Researcher: The target is the RCK C-terminal domain of GSU1016, an uncharacterized transporter from Geobacter sulfurreducens: GKRLRLAGTASEALRSMTVRIAWPGAGRHTVAELARHEKWDVIFGRIRRGDSYLLTGPQVRFQPGDLVTAVGTETELRRVAAFLGE

The starting binder is a 119-residue nanobody: QGQLVESGGGLVQPGGSLRLSCADAGSISSSSVMAWYRQAPGKERELVARIGGSDLADYADFVKGRFTISRDNAKSTLYLQMNSLKPEDTAMYYCARKDLDSGGRYGYWGQGTRVTVSA

The two are predicted to dock like this:
């Protein structure tokens, strides 16, 4: 699995966030492709899709309506939420 | 306060081209999602194109390869190159930037620039 870089300052503490995937184009790319293009330094956890769950892997694709957890610094989580939300 | 200002609209013949610009007087963070929306008279505002913090772009189906969104982070400017314009592209075009503090909603909007494509 992917190892997060530790947040070494008080301003860069790690936290978690749940993101609702709202971007209609989310399924056109794998999670690995999105993270590479946008240079995200986060770890994604489980995806809730309707009444089901799946693990986020590099070849998984998001779909609109998914709820996904992510762990990272506040700055990185805001970037992910902005890109995938609404 | 970060203000978005569009320019480059105008009157153009069908088949012509225009390049819209959007200056962000605040700062265009490389991590911000930006977009162009349009609104024709009597219609709802609709997404034309969006671009992520790098160069990953997404387009509405009606664009069909005619428009290209791009950004120049050094100049804090978003662009929309519009080619092969059709009368149905006539609309007010708006630049938007997502508000990172509100869960990814577009919280910053320009006043728009008018594009008229006239036969």
């Amino acid at each position: 699995g992917k190892r997060l870089r530790l947040a070494g300052t008080a301003s860069e503490a790690l936290r978690s966030m749940t993101v609702r995937i709202a971007w209609p184009g989310a399924g056109r790319h794998t999670v690995a492709e999105l993270a590479r293009h946008e240079k995200w330094d986060v770890i994604f956890g489980r995806i809730r899709r309707g009444d089901s769950y799946l693990l986020t892997g590099p070849q998984v694709r998001f779909q609109p309506g998914d709820l996904v957890t992510a762990v990272g610094t506040e700055t990185e989580l805001r970037r992910v939420a902005a890109f995938l939300g609404e | 306060q970060g203000q978005l200002v569009e320019s480059g609209g105008g009157l153009v013949q069908p088949g012509g081209s225009l390049r819209l610009s959007c200056a962000d007087a605040g700062s265009i963070s490389s991590s911000s999602v930006m977009a162009w929306y349009r609104q024709a008279p009597g219609k709802e505002r609709e997404l034309v194109a969006r671009i992520g913090g790098s160069d990953l772009a997404d387009y509405a189906d009606f664009v069909k390869g005619r428009f290209t969104i791009s950004r120049d982070n050094a100049k804090s400017t978003l662009y929309l190159q519009m080619n092969s314009l059709k009368p149905e592209d006539t609309a007010m075009y708006y630049c938007a930037r997502k508000d990172l503090d509100s869960g990814g909603r577009y919280g910053y909007w320009g006043q728009g620039t008018r594009v008229t494509v006239s036969a």

How does it sit?

Modeller: All structures and binding changes here are computed predictions, not lab measurements. Numbering runs sequentially along each chain, without an antibody scheme.

In the binder's CDR2, R50 and D58 lie against target W23. R50 also hydrogen-bonds to the backbone of target F83, while D58 hydrogen-bonds to W23 and forms a salt bridge with target R28. Binder G53, S54 and L56 meet the target helix carrying H37 and E38. Along the target's R78 to F83 helix lie S31 and V33 from CDR1, and K98, L100 and D101 from CDR3.

Researcher: What does D58→I do?

Modeller: It is predicted to bind far worse. Isoleucine is nonpolar, so it can supply neither the salt bridge to target R28 nor the hydrogen bond to W23. That loss is the likely cause, though the variant has no reliable pose to inspect.

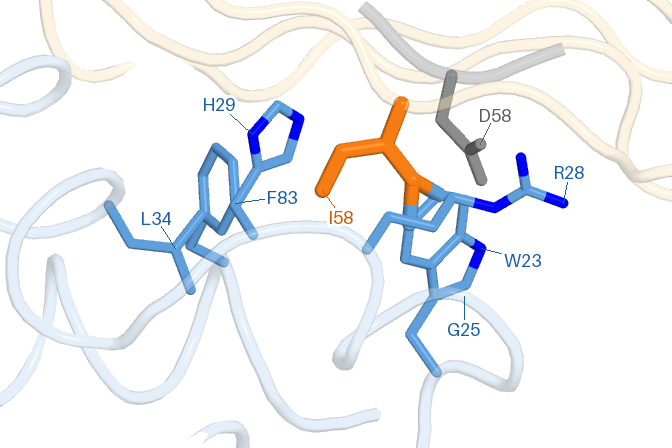
D58→I near target W23 and R28, with the old side chain gray, the new one orange and target residues blue. Dashes in these pictures mark polar contacts in a single prediction; the text follows the consensus of the predictions, so the two can differ.

Researcher: And S31→Y + R50→F?

Modeller: Predicted binding is worse. Binder S31 rests against target R79, and R50 reaches the backbone of target F83 with a hydrogen bond that a phenylalanine side chain cannot make. Where the two rings would go is uncertain, and either could be responsible.

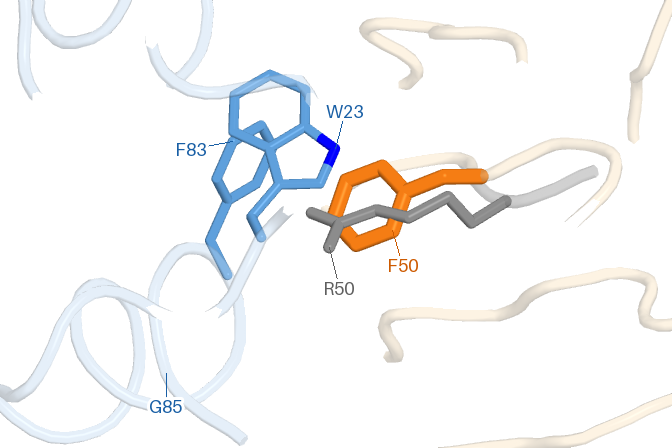
R50→F beside target W23, F83 and G85.

Researcher: What about R50→Q + D101→Y?

Modeller: This pair is also predicted to bind worse. Glutamine shortens and neutralizes the side chain lying on target W23, while tyrosine removes the charge that pairs with target R78. No dependable pose emerges, and the two effects cannot be separated.

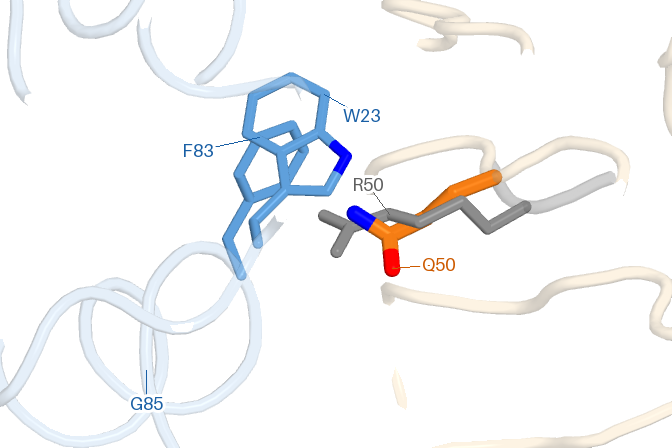
R50→Q beside target W23, F83 and G85.

Researcher: How does S54→K + D101→R fare?

Modeller: It is predicted to bind better and becomes the baseline. Serine hydrogen-bonds to target H37 and E38; lysine bonds to both through its backbone and also lies against them. That added contact, with a positive charge near acidic E38, may outweigh two apparent costs: binder K54 is close to positive target R79, and R101 trades the salt bridge with target R78 for a like-charge encounter. Neither edit can be credited alone.

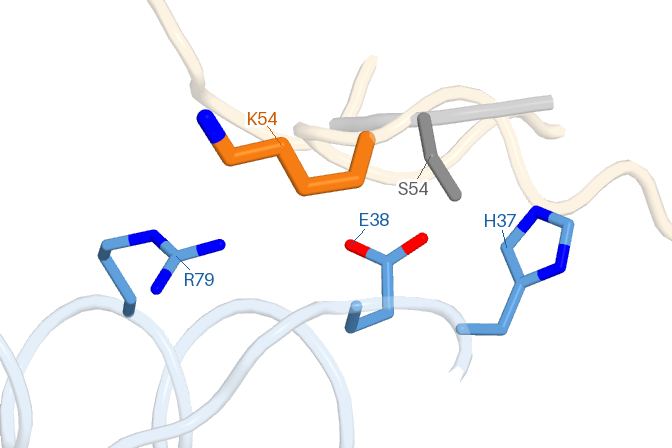
S54→K with target H37, E38 and R79.

Researcher: From there, what does R50→T do?

Modeller: Modelled binding is better, so the edit carries forward. Threonine gives up arginine's bond to the target F83 backbone and hydrogen-bonds to target W23. Binder D58 switches its hydrogen bond from W23 to target H29, framework L47 gains contact with target P24, and binder R105 meets target E86. A small polar residue seems to let its neighbours settle against the target.

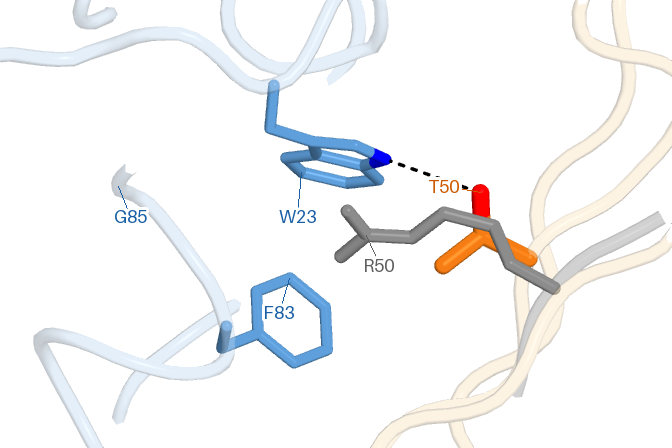
R50→T beside target W23, F83 and G85.

Researcher: What happens with L56→H + G104→Y?

Modeller: The prediction is far worse binding. Binder L56 nestles against target H37, E38 and F83, while G104 only grazes the target around A82 and E86. Polar histidine may suit leucine's site poorly, or tyrosine may be too bulky, but without a trustworthy pose both are guesses.

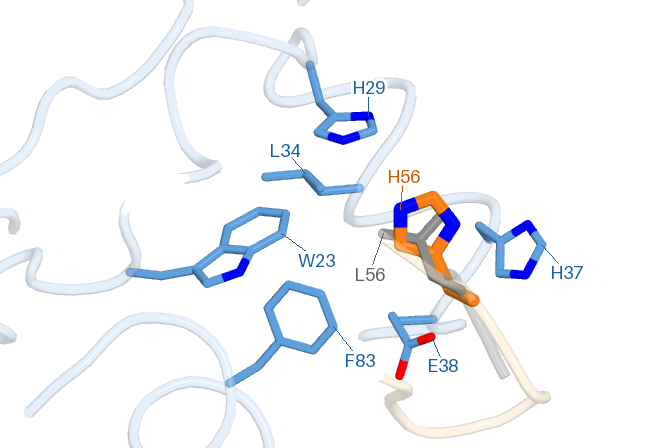
L56→H, laid onto the earlier design's pose, among target L34, H37, E38 and F83.

Researcher: And T50→K + R105→Y?

Modeller: That variant is expected to bind worse. Lysine behaves like the original arginine, lying on target W23 and bonding to the F83 backbone, and binder L47 leaves target P24. Tyrosine loses R105's hold on target E86, although binder Y106 picks up contact there. Length at position 50 may be the trouble, but this step doesn't isolate it.

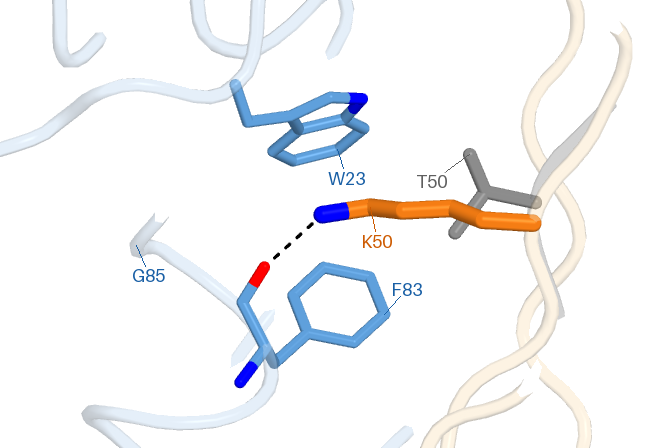
T50→K beside target W23, F83 and G85.

Researcher: What comes of R101→Y + G104→T?

Modeller: Together they are predicted to bind better, giving a new baseline. Binder R101 has no stable contact going in, whereas tyrosine lies against target R78 and hydrogen-bonds to it through its own backbone. Threonine rests on target E86, which glycine only brushes, and binder L56 gains target L34. Added packing and less positive charge near R78 plausibly help, in unknown shares. Y101 also appears in the earlier pair with Q50, so an edit can deserve another try in a different setting.

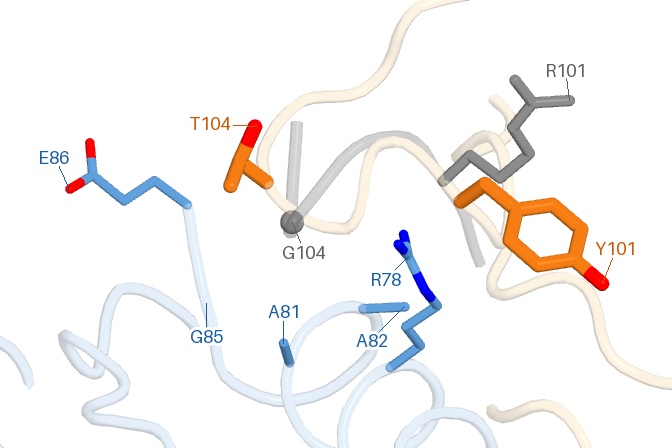
R101→Y + G104→T with target R78, A82 and E86.

Researcher: How about I51→L + G53→Y?

Modeller: Binding is predicted to be far worse, with no settled pose. Binder I51 hardly reaches target F83, but G53's backbone hydrogen-bonds to target E38. A large ring could crowd that turn, or leucine could disturb the loop's support.

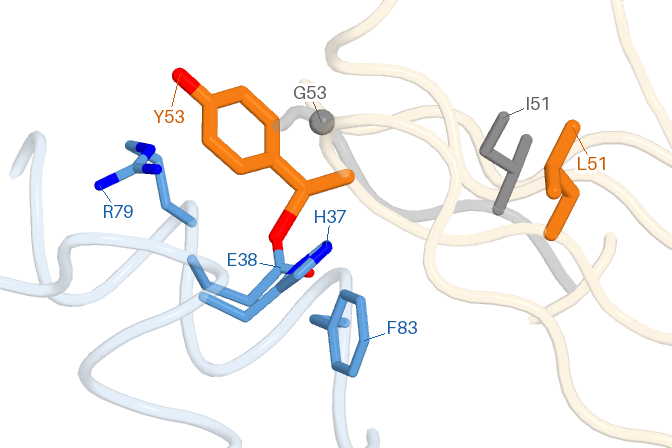
I51→L + G53→Y near target H37, E38, R79 and F83.

Researcher: And D55→L + L56→V?

Modeller: These too are predicted to bind far worse. Both binder positions make backbone hydrogen bonds to target E38, and L56 covers target L34 and H37. The variant cannot be placed reliably. Valine may fall short of that surface, or replacing aspartate may reshape the turn.

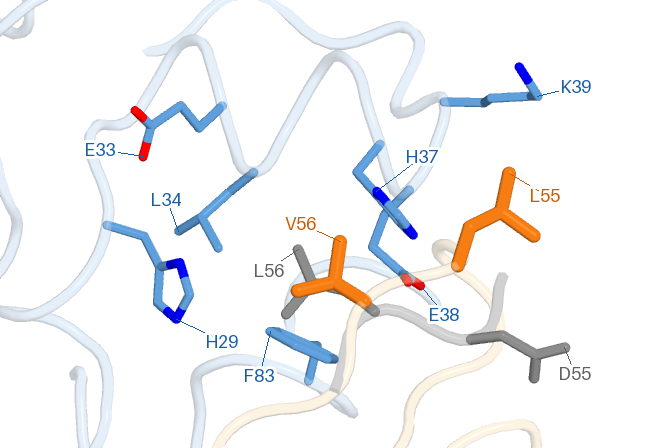
D55→L + L56→V, laid onto the earlier design's pose, near target L34, H37 and E38.

Researcher: What does the reversal T50→R do on this baseline?

Modeller: It makes predicted binding far worse. Arginine lies on target W23 and F83 and regains the F83 backbone bond. Although binder L56 gains target F83 and D58 bonds to W23 again, three contacts go: binder L47 with target P24, L56 with target L34, and D58 with target H29. This single edit suggests that a long side chain makes its own contacts at the expense of the wider fit.

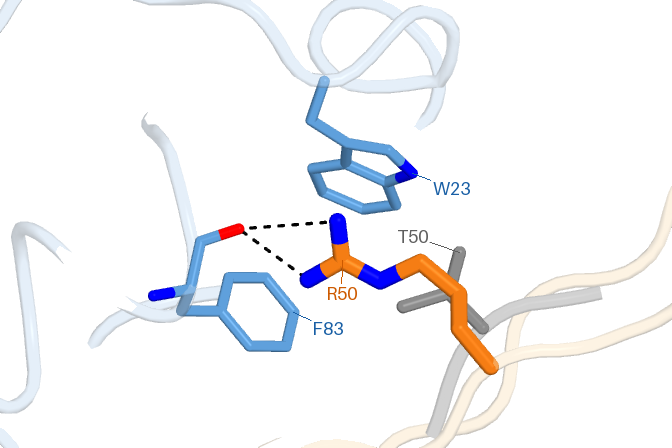
T50→R beside target W23 and F83.

Researcher: What about G52→Y + Y59→M?

Modeller: Far worse binding is predicted, and the placement is unclear. Binder G52 skims target E38 and F83, where a ring may not fit. Y59 bonds to target R28 through its backbone, which methionine could also do, so the contacts say little about that edit.

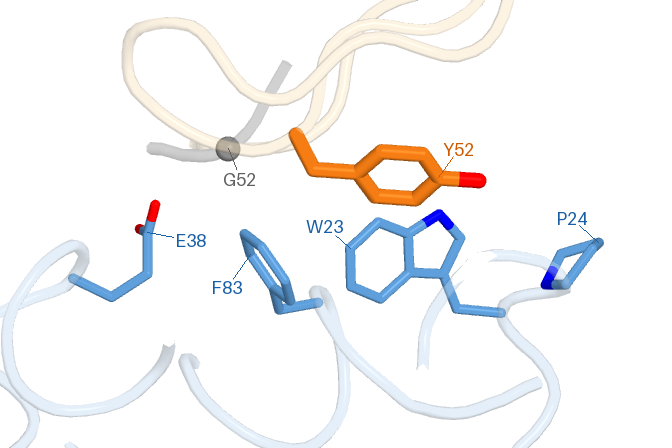
G52→Y near target W23, P24, E38 and F83.

Researcher: How does K54→G + L56→I compare?

Modeller: It is modelled as binding far worse. Glycine keeps the backbone bond to target E38 but loses lysine's packing. Isoleucine touches more of the target, adding W23, H29 and F83, yet drops the backbone bond to H37. Binder S31 gains target R79, but T50 loses target W23 and L47 loses target P24. Touching more residues apparently cannot make up for disturbing those contacts.

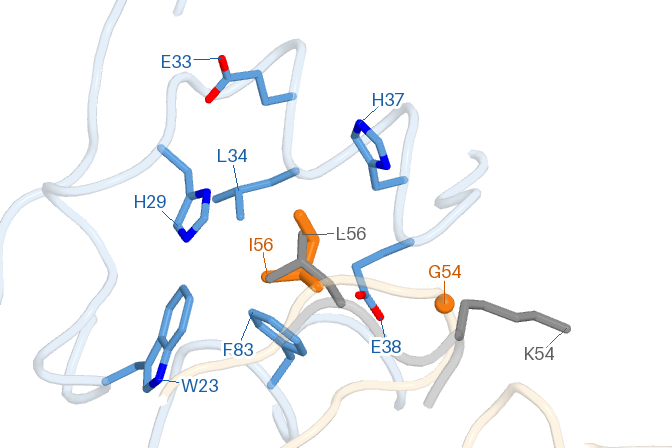
K54→G + L56→I among target W23, H29, L34, H37, E38 and F83.

Researcher: And D58→N + R105→A?

Modeller: The pair is predicted to bind far worse, with no convincing pose. Asparagine keeps aspartate's size but lacks the charge for target R28. Binder R105 only brushes target E86 in this baseline, so suspicion falls on position 58, without proof.

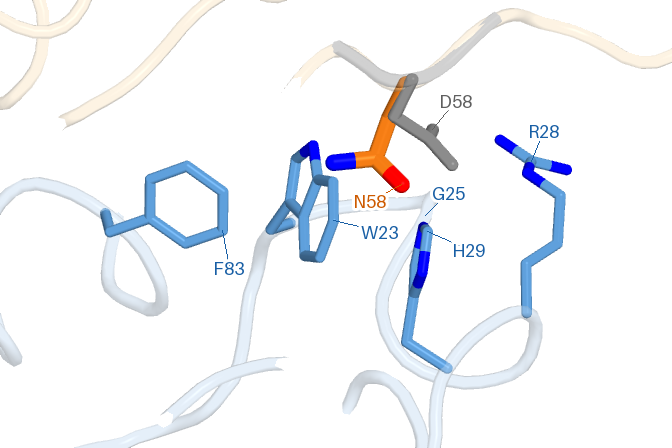
D58→N, laid onto the earlier design's pose, near target W23, R28 and H29.

Researcher: What about D58→T alone?

Modeller: Again predicted binding is far worse, and the pose is unresolved. Aspartate lies on target W23, pairs with R28 and hydrogen-bonds to H29. Threonine can hydrogen-bond but is neutral, like isoleucine and asparagine, which points to the negative charge as important.

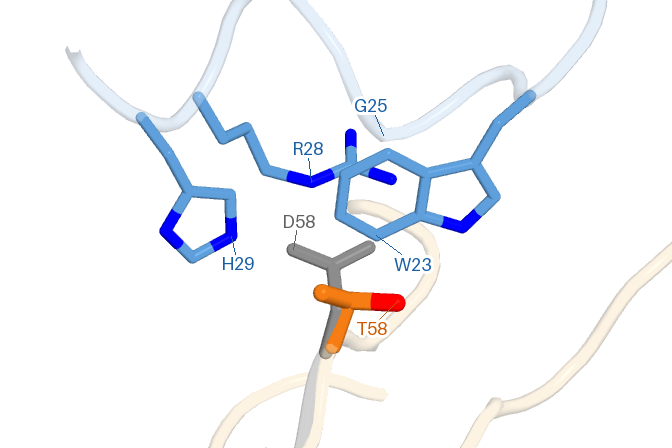
D58→T, laid onto the earlier design's pose, near target W23, R28 and H29.

Researcher: What does V33→I + G52→H do?

Modeller: It is expected to bind far worse. Isoleucine keeps valine's contacts with target A82 and F83. Histidine, unlike glycine, presses on and hydrogen-bonds to target W23 and F83. Binder L56 and D58 gain contacts with W23, but T50 loses it, and L47 leaves target P24. Histidine seems to displace T50, though the edit isn't isolated.

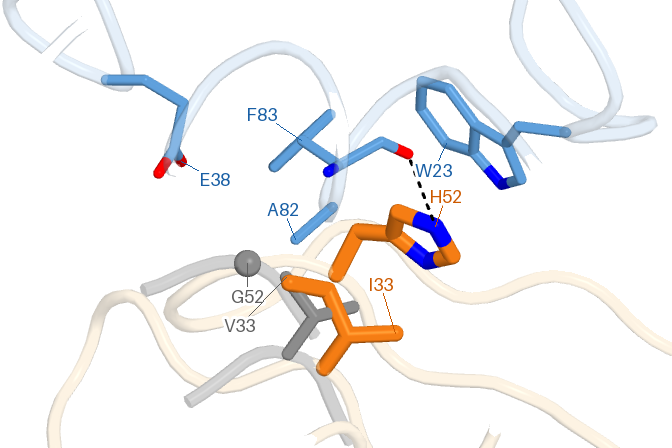
V33→I + G52→H with target W23, E38, A82 and F83.

Researcher: Which design is best overall?

Modeller: The one carrying R50→T + S54→K + D101→Y + G104→T. It is predicted to bind far better than the start, with a confidently modelled interface: QGQLVESGGGLVQPGGSLRLSCADAGSISSSSVMAWYRQAPGKERELVATIGGKDLADYADFVKGRFTISRDNAKSTLYLQMNSLKPEDTAMYYCARKDLYSGTRYGYWGQGTRVTVSA

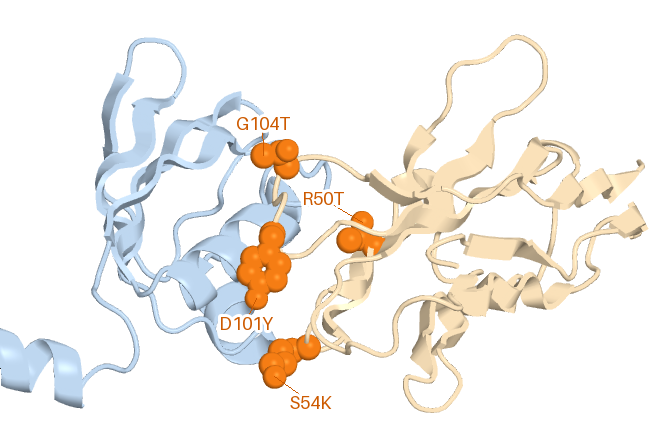
The whole final complex, with the target pale blue, the binder pale orange and side chains that differ from the start as orange spheres.

Researcher: So what does this target want from a binder?

Modeller: The predictions favor an interface centred on CDR2. The clearest preferences, backed by single edits, are aspartate at 58 facing target R28 and H29, and small, polar threonine at 50 against target W23. In the framework, L47 meets target P24 and D61 adds a salt bridge to R28.

Paired edits give softer support for glycines at 52 and 53, lysine at 54 and leucine at 56, in a loop whose backbone grips target E38. They also favor tyrosine at 101 on target R78 together with threonine at 104 on target E86. Binder V33, K98 and L100 cover the target helix around R79, A82 and F83.

The predictions argue against neutral residues at 58, long basic ones at 50, rings at 52 or 53, and even conservative replacements for L56, especially where a new contact costs those with target W23 and P24.